Interviewer: Which residue stands out at this site on the HK97 gp10 family phage protein from Flavonifractor plautii?

Designer: A tyrosine on the target's first helix, surrounded by aliphatic side chains from the binder. Elsewhere, the minibinder pairs its first two strands with target strands.

Interviewer: The target's sequence is MSLLERYQTMSAKLDAAIDSALEHEVAEVVKDIILEQAVSAVYSYPATAPAMSSRRKSDGGLGDRGNLSARVEAGHVLIVEDVAPLQGTDYGIALSDVVEHGLGNYRQPGPRPFLNRSETEAVSSGRAAAALLSGLARQGVTSSGFGVQKK

The starting binder is MKLSPSAMDPDIVIELRDKDGNKIIIKQGPDKTDKVEVYHYKGDEVEYYELTKDELKEFLKKQ

The two are predicted to dock like this:
Amino acid sequence: MSLLERYQTMSAKLDAAIDSALEHEVAEVVKDIILEQAVSAVYSYPATAPAMSSRRKSDGGLGDRGNLSARVEAGHVLIVEDVAPLQGTDYGIALSDVVEHGLGNYRQPGPRPFLNRSETEAVSSGRAAAALLSGLARQGVTSSGFGVQKK
Amino acid sequence: MKLSPSAMDPDIVIELRDKDGNKIIIKQGPDKTDKVEVYHYKGDEVEYYELTKDELKEFLKKQ
């Protein structure tokens, strides 16, 4: 097998393994982190926050894992979105957008960027990287075979 | 929210050996680039290339 053919085979295997790890192991860890951050950033606040968030926490709110949707786009990009609707409206605005950006009335807290905090936590905690490596290992790919080059 | 392997492990690479056993490390560039970074280790020296797909094919054919 030529060196070019070896590269093409390894590249195709790596691409497929990365996408699979992103869609499975990494997506599940990211969802876990998003739910943790929703509790920490949103539901732990006192009276001015609880009226909306506590009534729809795990049942259709930001604590409902069923509202987290994950997909992988070209270029190995994992996208995770919270599609919980804003209760009592047909604005097409997600509850997560209102909370993330502080789009409520004067009784709402300002921005509570739990999604941005989740992205930071997923990277800084090492949990996303561990999930990626676990998913690659499930596909028969180890980091030493496709892994890190550092001086 | 979005997450890519470069944010988690920025040095995901493919490691190859030329006919003399020298390492060739092919590092993908930024997630949206058409070029790859190539490190070809020859003893104490390292050769660096930034290659398009077609240039990489030609490079690997020569090794």

What evidence are we discussing?

Designer: All structures and binding outcomes here are predictions from modelled interfaces, not measurements. Each mutant is made from the running best and compared with it.

Interviewer: What does M1I do to the binder?

Designer: M1, on the first strand, lies against target V30, I34, S118 and E119, with a backbone hydrogen bond to V80. Predicted affinity is lower. Isoleucine keeps those contacts, though binder P5 loses target L22. Perhaps the branched side chain fits less comfortably than flexible methionine.

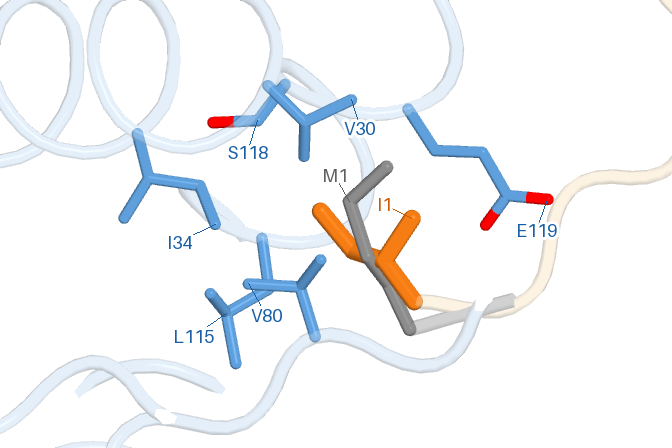
M1I near target V30, I34, V80 and E119, with the old side chain gray, the new one orange and target residues blue. Dashes in these pictures mark polar contacts in a single prediction; a bond that most other predictions lack is treated as absent in the text.

Interviewer: And A7K?

Designer: Binder A7, in a loop, only grazes target V123. The mutation is predicted to be neutral. Lysine forms a salt bridge with target E119, but the cost of shedding water and fixing a long side chain may offset it.

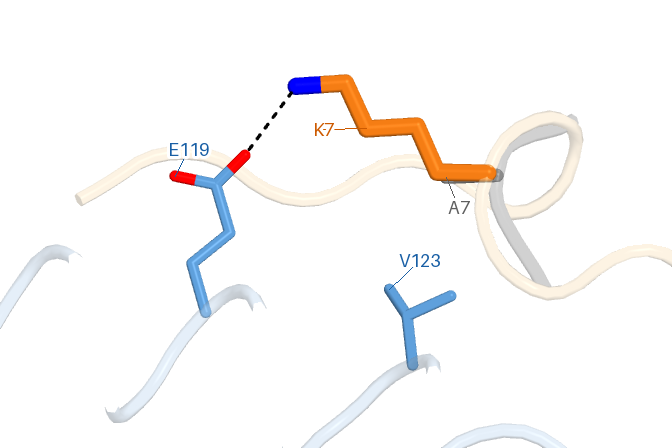
A7K with target E119 and V123.

Interviewer: What about V13I together with K57L?

Designer: V13, on the binder's second strand, makes backbone hydrogen bonds with target F146 and G147, while the helical K57 touches target L4. Predicted affinity is about the same. I13 keeps the G147 bond, loses the F146 one and rests against G147 and Q149. L57 still meets L4, perhaps much as lysine's hydrocarbon stem does.

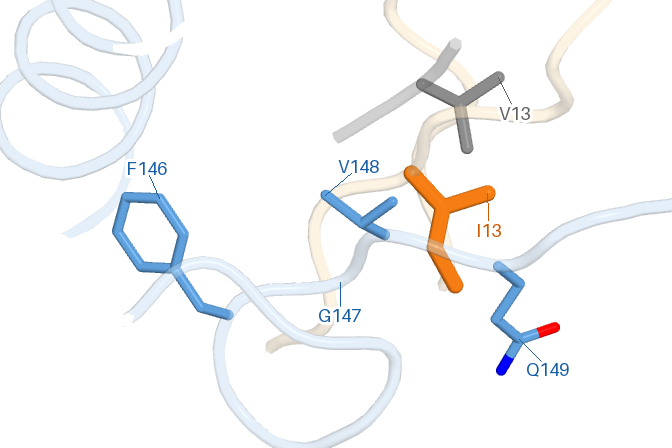
V13I beside target F146 through Q149.

Interviewer: How does L60N fare?

Designer: L60, on the binder's helix, covers target L3, L4 and the tyrosine, Y7. There is a large predicted loss. The mutant has no reliable pose, so its contacts are unknown, but a small polar amide is probably a poor partner for that hydrophobic patch.

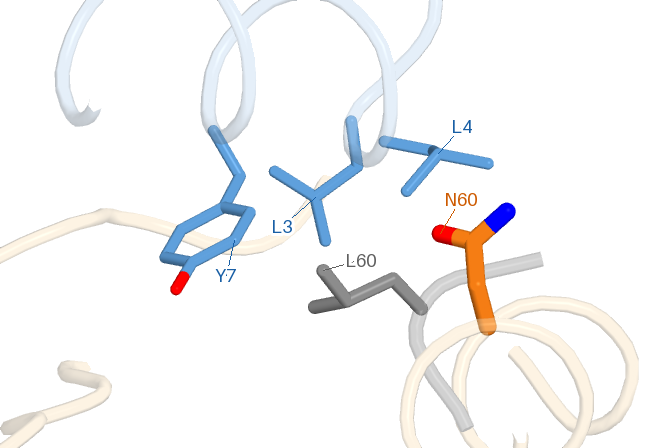
L60N laid onto the earlier design's pose, with target L3, L4 and Y7.

Interviewer: And P10V?

Designer: P10, at the start of the binder's second strand, has no consistent contact with the target. The modelled interaction gets much stronger, and this becomes the running best. V10 meets target V148, binder D9 gains a backbone hydrogen bond with target K151, and binder D11 touches K151 too. Binder P5 trades target L22 for L132. Proline lacks a backbone NH and suits strands poorly, so valine plausibly lets the strand pairing extend.

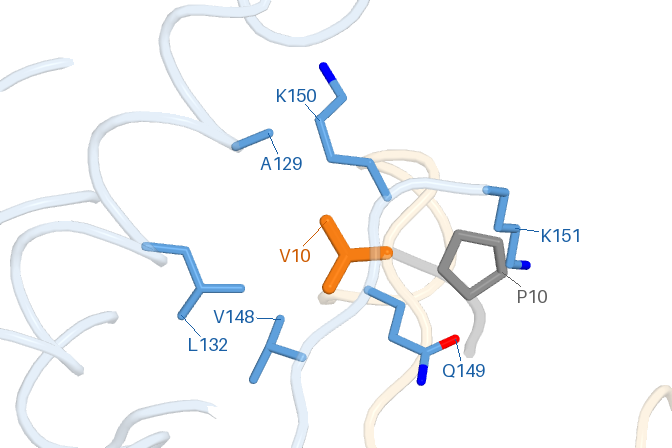
P10V with target A129, L132 and V148 through K151.

Interviewer: What does L60N do with V10 in place?

Designer: The leucine still sits against target L3, L4 and Y7, and the mutation is predicted to be strongly deleterious. Asparagine reaches only L4. The longer strand pairing apparently cannot make up for uncovering L3 and Y7.

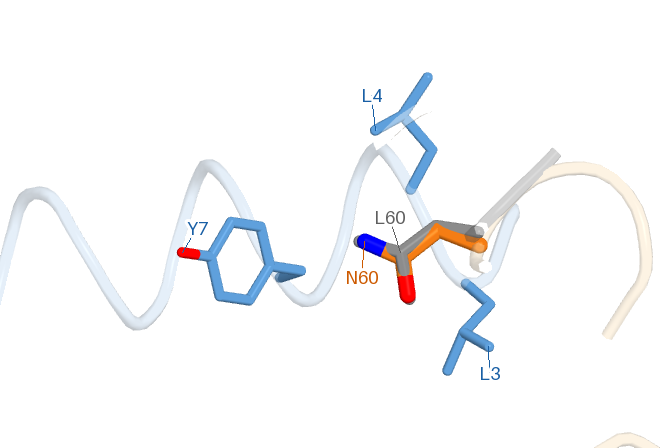
L60N with target L3, L4 and Y7.

Interviewer: What about V13Y?

Designer: Binder V13 now lies against target G147 and hydrogen-bonds to it through the backbone. The modelled interaction is essentially unchanged. Tyrosine keeps both contacts and adds none, which suggests the backbone does most of the work here.

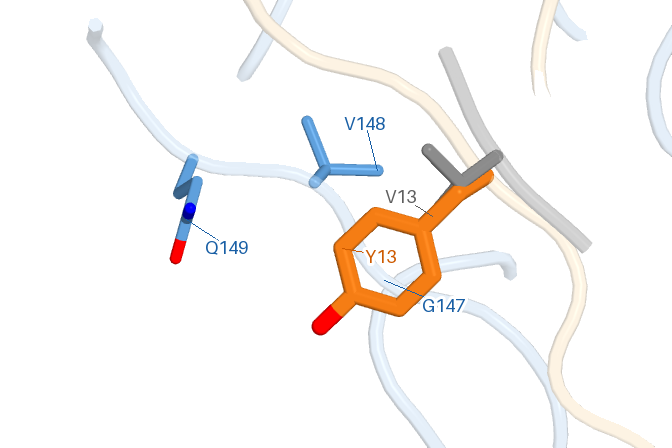
V13Y beside target G147, V148 and Q149.

Interviewer: And E15A, further along that strand?

Designer: Binder E15 touches target G145 and shares a backbone hydrogen bond with it. The change is predicted to be neutral. Alanine preserves both interactions, so the carboxylate seems dispensable.

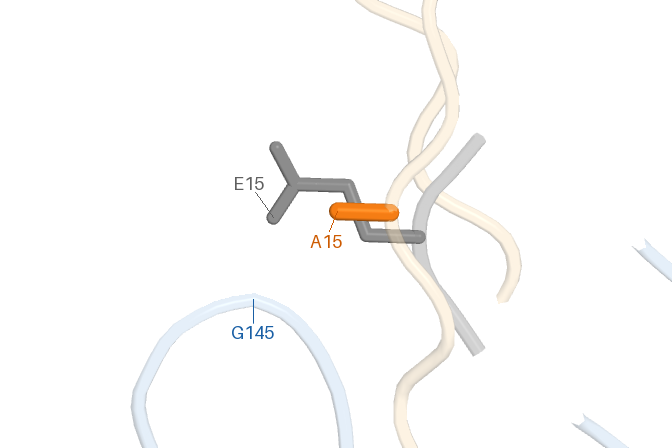
E15A beside target G145.

Interviewer: What happens with L16K?

Designer: L16, also on the binder's second strand, nestles against target L3, Y7 and M10. Predicted affinity is much lower, and no trustworthy pose emerges. The likely problem is placing a charge among nonpolar side chains.

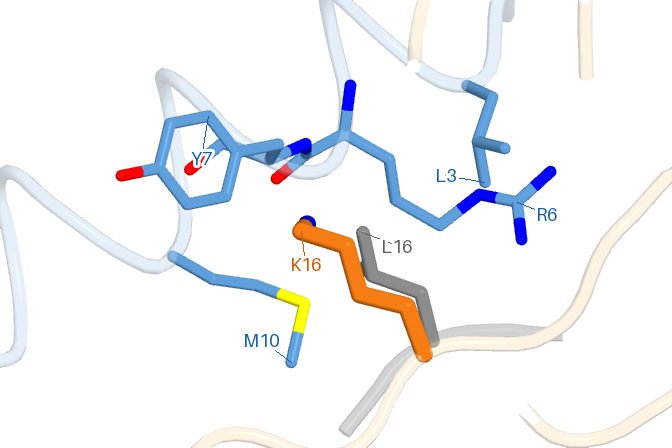
L16K laid onto the earlier design's pose, with target L3, R6, Y7 and M10.

Interviewer: And I12Y?

Designer: Binder I12 contacts target L14, I18 and V148. The result is a large predicted loss. The pose shifts: tyrosine keeps L14 but exchanges the others for F146, which binder V10 also touches. Binder M8 loses target A129 and L132, and the bond from binder D9 to target K151 goes. The ring is probably too bulky for this space.

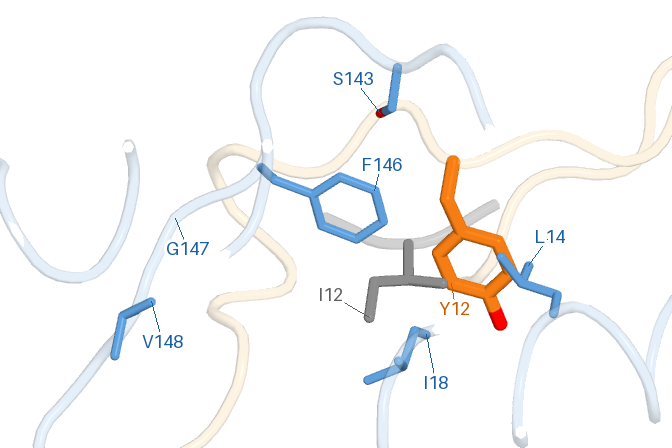
I12Y with target L14, I18, F146 and V148.

Interviewer: What does V13I do by itself?

Designer: The valine has its backbone bond and contact with target G147. Predicted affinity stays about level. Isoleucine retains the bond and leans on target Q149 instead, consistent with a position that accepts different side chains.

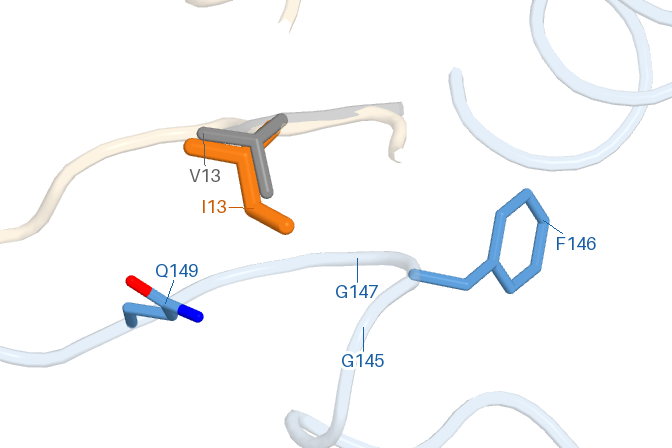
V13I with target G145, F146, G147 and Q149.

Interviewer: How about A7Q combined with V13Y?

Designer: Binder A7 just brushes target V123, and V13 pairs with target G147. The combination is predicted to be beneficial and becomes the running best. Q7 hydrogen-bonds to target E119, Y13 keeps the G147 contacts, and binder P5 regains target L22. Since V13Y alone is predicted to be neutral, glutamine may be responsible, its amide perhaps cheaper to desolvate than lysine's charge. But A7Q never appears alone, so the gain could need both.

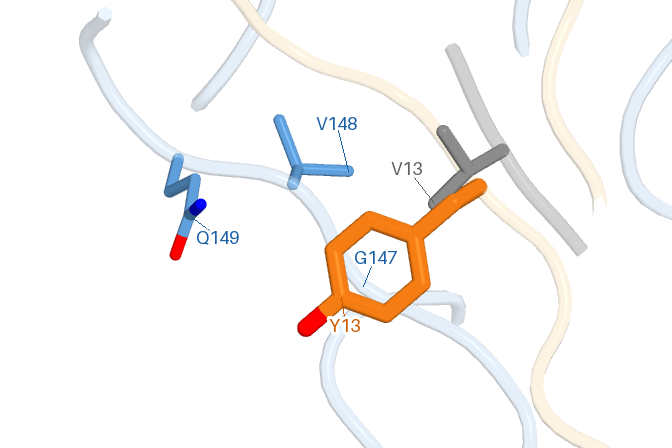
V13Y beside target G147, V148 and Q149.

Interviewer: And L3I with D11E?

Designer: The binder's L3 makes a backbone hydrogen bond with target L78. Its D11 makes one with target Q149 and touches K151. There is no clear predicted gain or loss. Both bonds survive, I3 adds contacts with target L78 and V123, and E11 loses K151. These differences may cancel, or each may matter little.

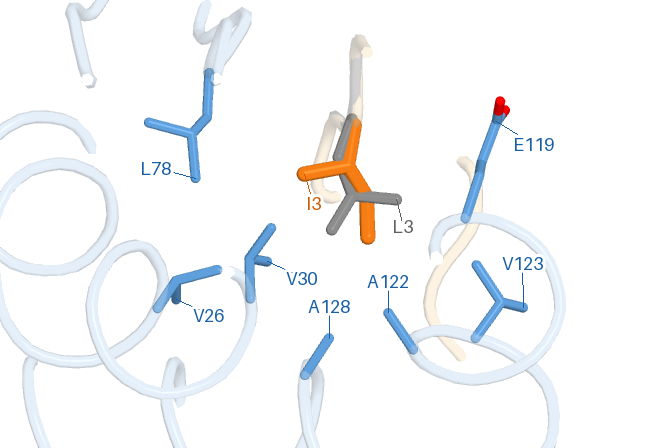
L3I among target V26, V30, L78 and V123.

Interviewer: What about I14E?

Designer: I14, on the binder's second strand, fits against target Y7, M10, S11, L14 and F146. The modelled interaction gets weaker. Glutamate keeps all of these except S11, but it probably pays for bringing a carboxylate into mostly hydrophobic surroundings.

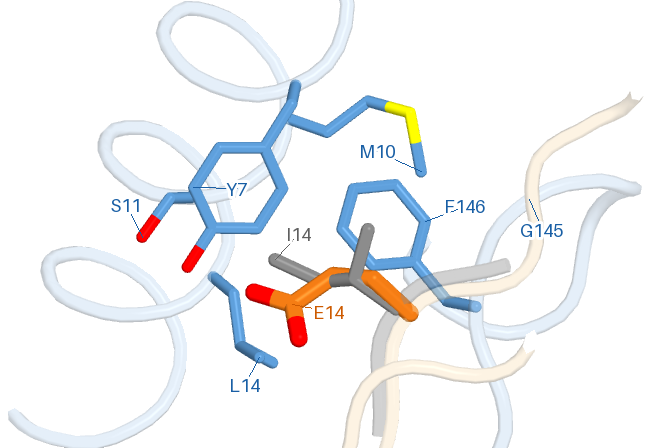
I14E with target Y7, M10, S11, L14 and F146.

Interviewer: And D11E alone?

Designer: Binder D11 pairs with the backbone of target Q149 and rests on K151. Predicted affinity barely moves. Glutamate keeps both interactions, and binder I12 picks up target L136. With charge and backbone pairing preserved, the extra length seems unimportant.

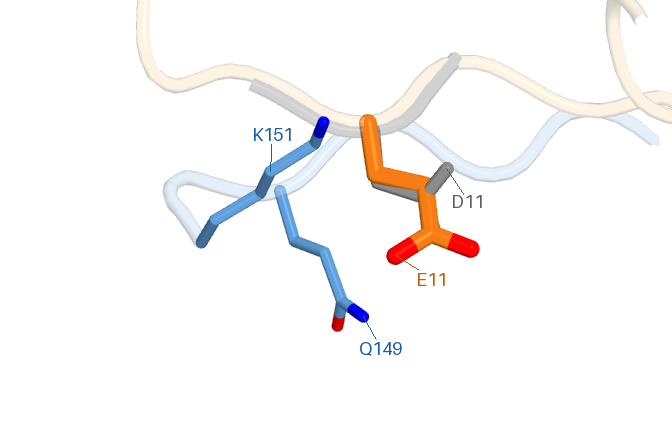
D11E with target Q149 and K151.

Interviewer: What if D11E and I14E come together?

Designer: Binder D11 again starts against target Q149 and K151, and I14 in the cluster around target Y7 and F146. Predicted affinity is far lower, a bigger drop than with I14E alone. In a shifted pose, E14 forms a salt bridge with target R6 and retains only M10, while E11 merely skims target T142. Binder S6 reaches target Q149, but Q7 loses target E119, and M8 loses target A128 and A129. A substitution tolerated alone may become costly once a nearby hydrophobic anchor is weakened.

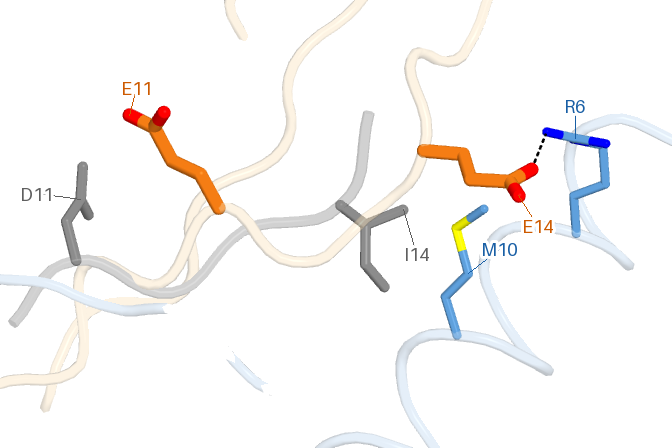
I14E and D11E with target R6 and M10, the old binder laid onto the new pose.

Interviewer: And M1R with I26W?

Designer: Binder M1 lies against target V30, I34, S118 and E119, and I26, on the third strand, touches target Y7. The pair is predicted to be strongly deleterious. Arginine keeps the backbone bond to target V80, forms salt bridges with E100 and E119, hydrogen-bonds to the L115 backbone and touches N116. It leaves V30 and I34, however, and binder Q7 loses its E119 bond. W26 still meets Y7. Lost hydrophobic packing, tryptophan's bulk or both could be responsible, as neither mutation appears alone.

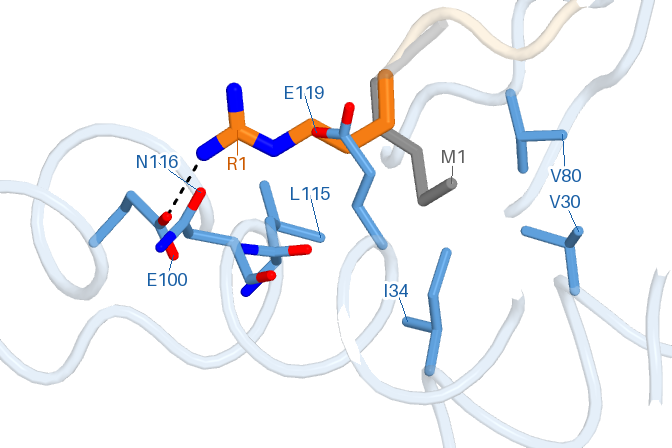
M1R with target V30, I34, V80, E100, L115, N116 and E119.

Interviewer: Which design comes out best overall?

Designer: The one carrying P10V, A7Q and V13Y. Its predicted affinity is much higher than the starting binder's, and its modelled interface is confident. The sequence is MKLSPSQMDVDIYIELRDKDGNKIIIKQGPDKTDKVEVYHYKGDEVEYYELTKDELKEFLKKQ

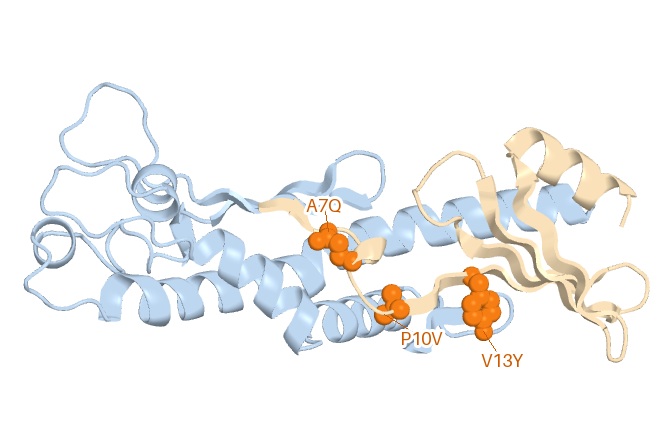
The final complex, with the target pale blue, the binder pale orange and side chains that differ from the start as orange spheres.

Interviewer: So what does this target want from a binder?

Designer: The predictions favor aliphatic side chains against the helix bearing target Y7: isoleucine at binder positions 12 and 14, and leucine at 16 and 60. They also favor methionine at binder position 1, against target V30 and I34.

Backbone pairing is the other foundation, with target L78 and V80 on one side and the stretch from G145 to K151 on the other. Valine at binder position 10 appears to extend that pairing where proline does not. Glutamine at 7, bonded to target E119, is favored at least alongside tyrosine at 13. Binder positions 11, 13 and 15 accept the single substitutions tried, probably because they act mainly through the backbone.

The predictions argue against charge at binder positions 14 and 16, a small polar residue at 60, a bulky ring at 12, and giving up hydrophobic contacts for salt bridges.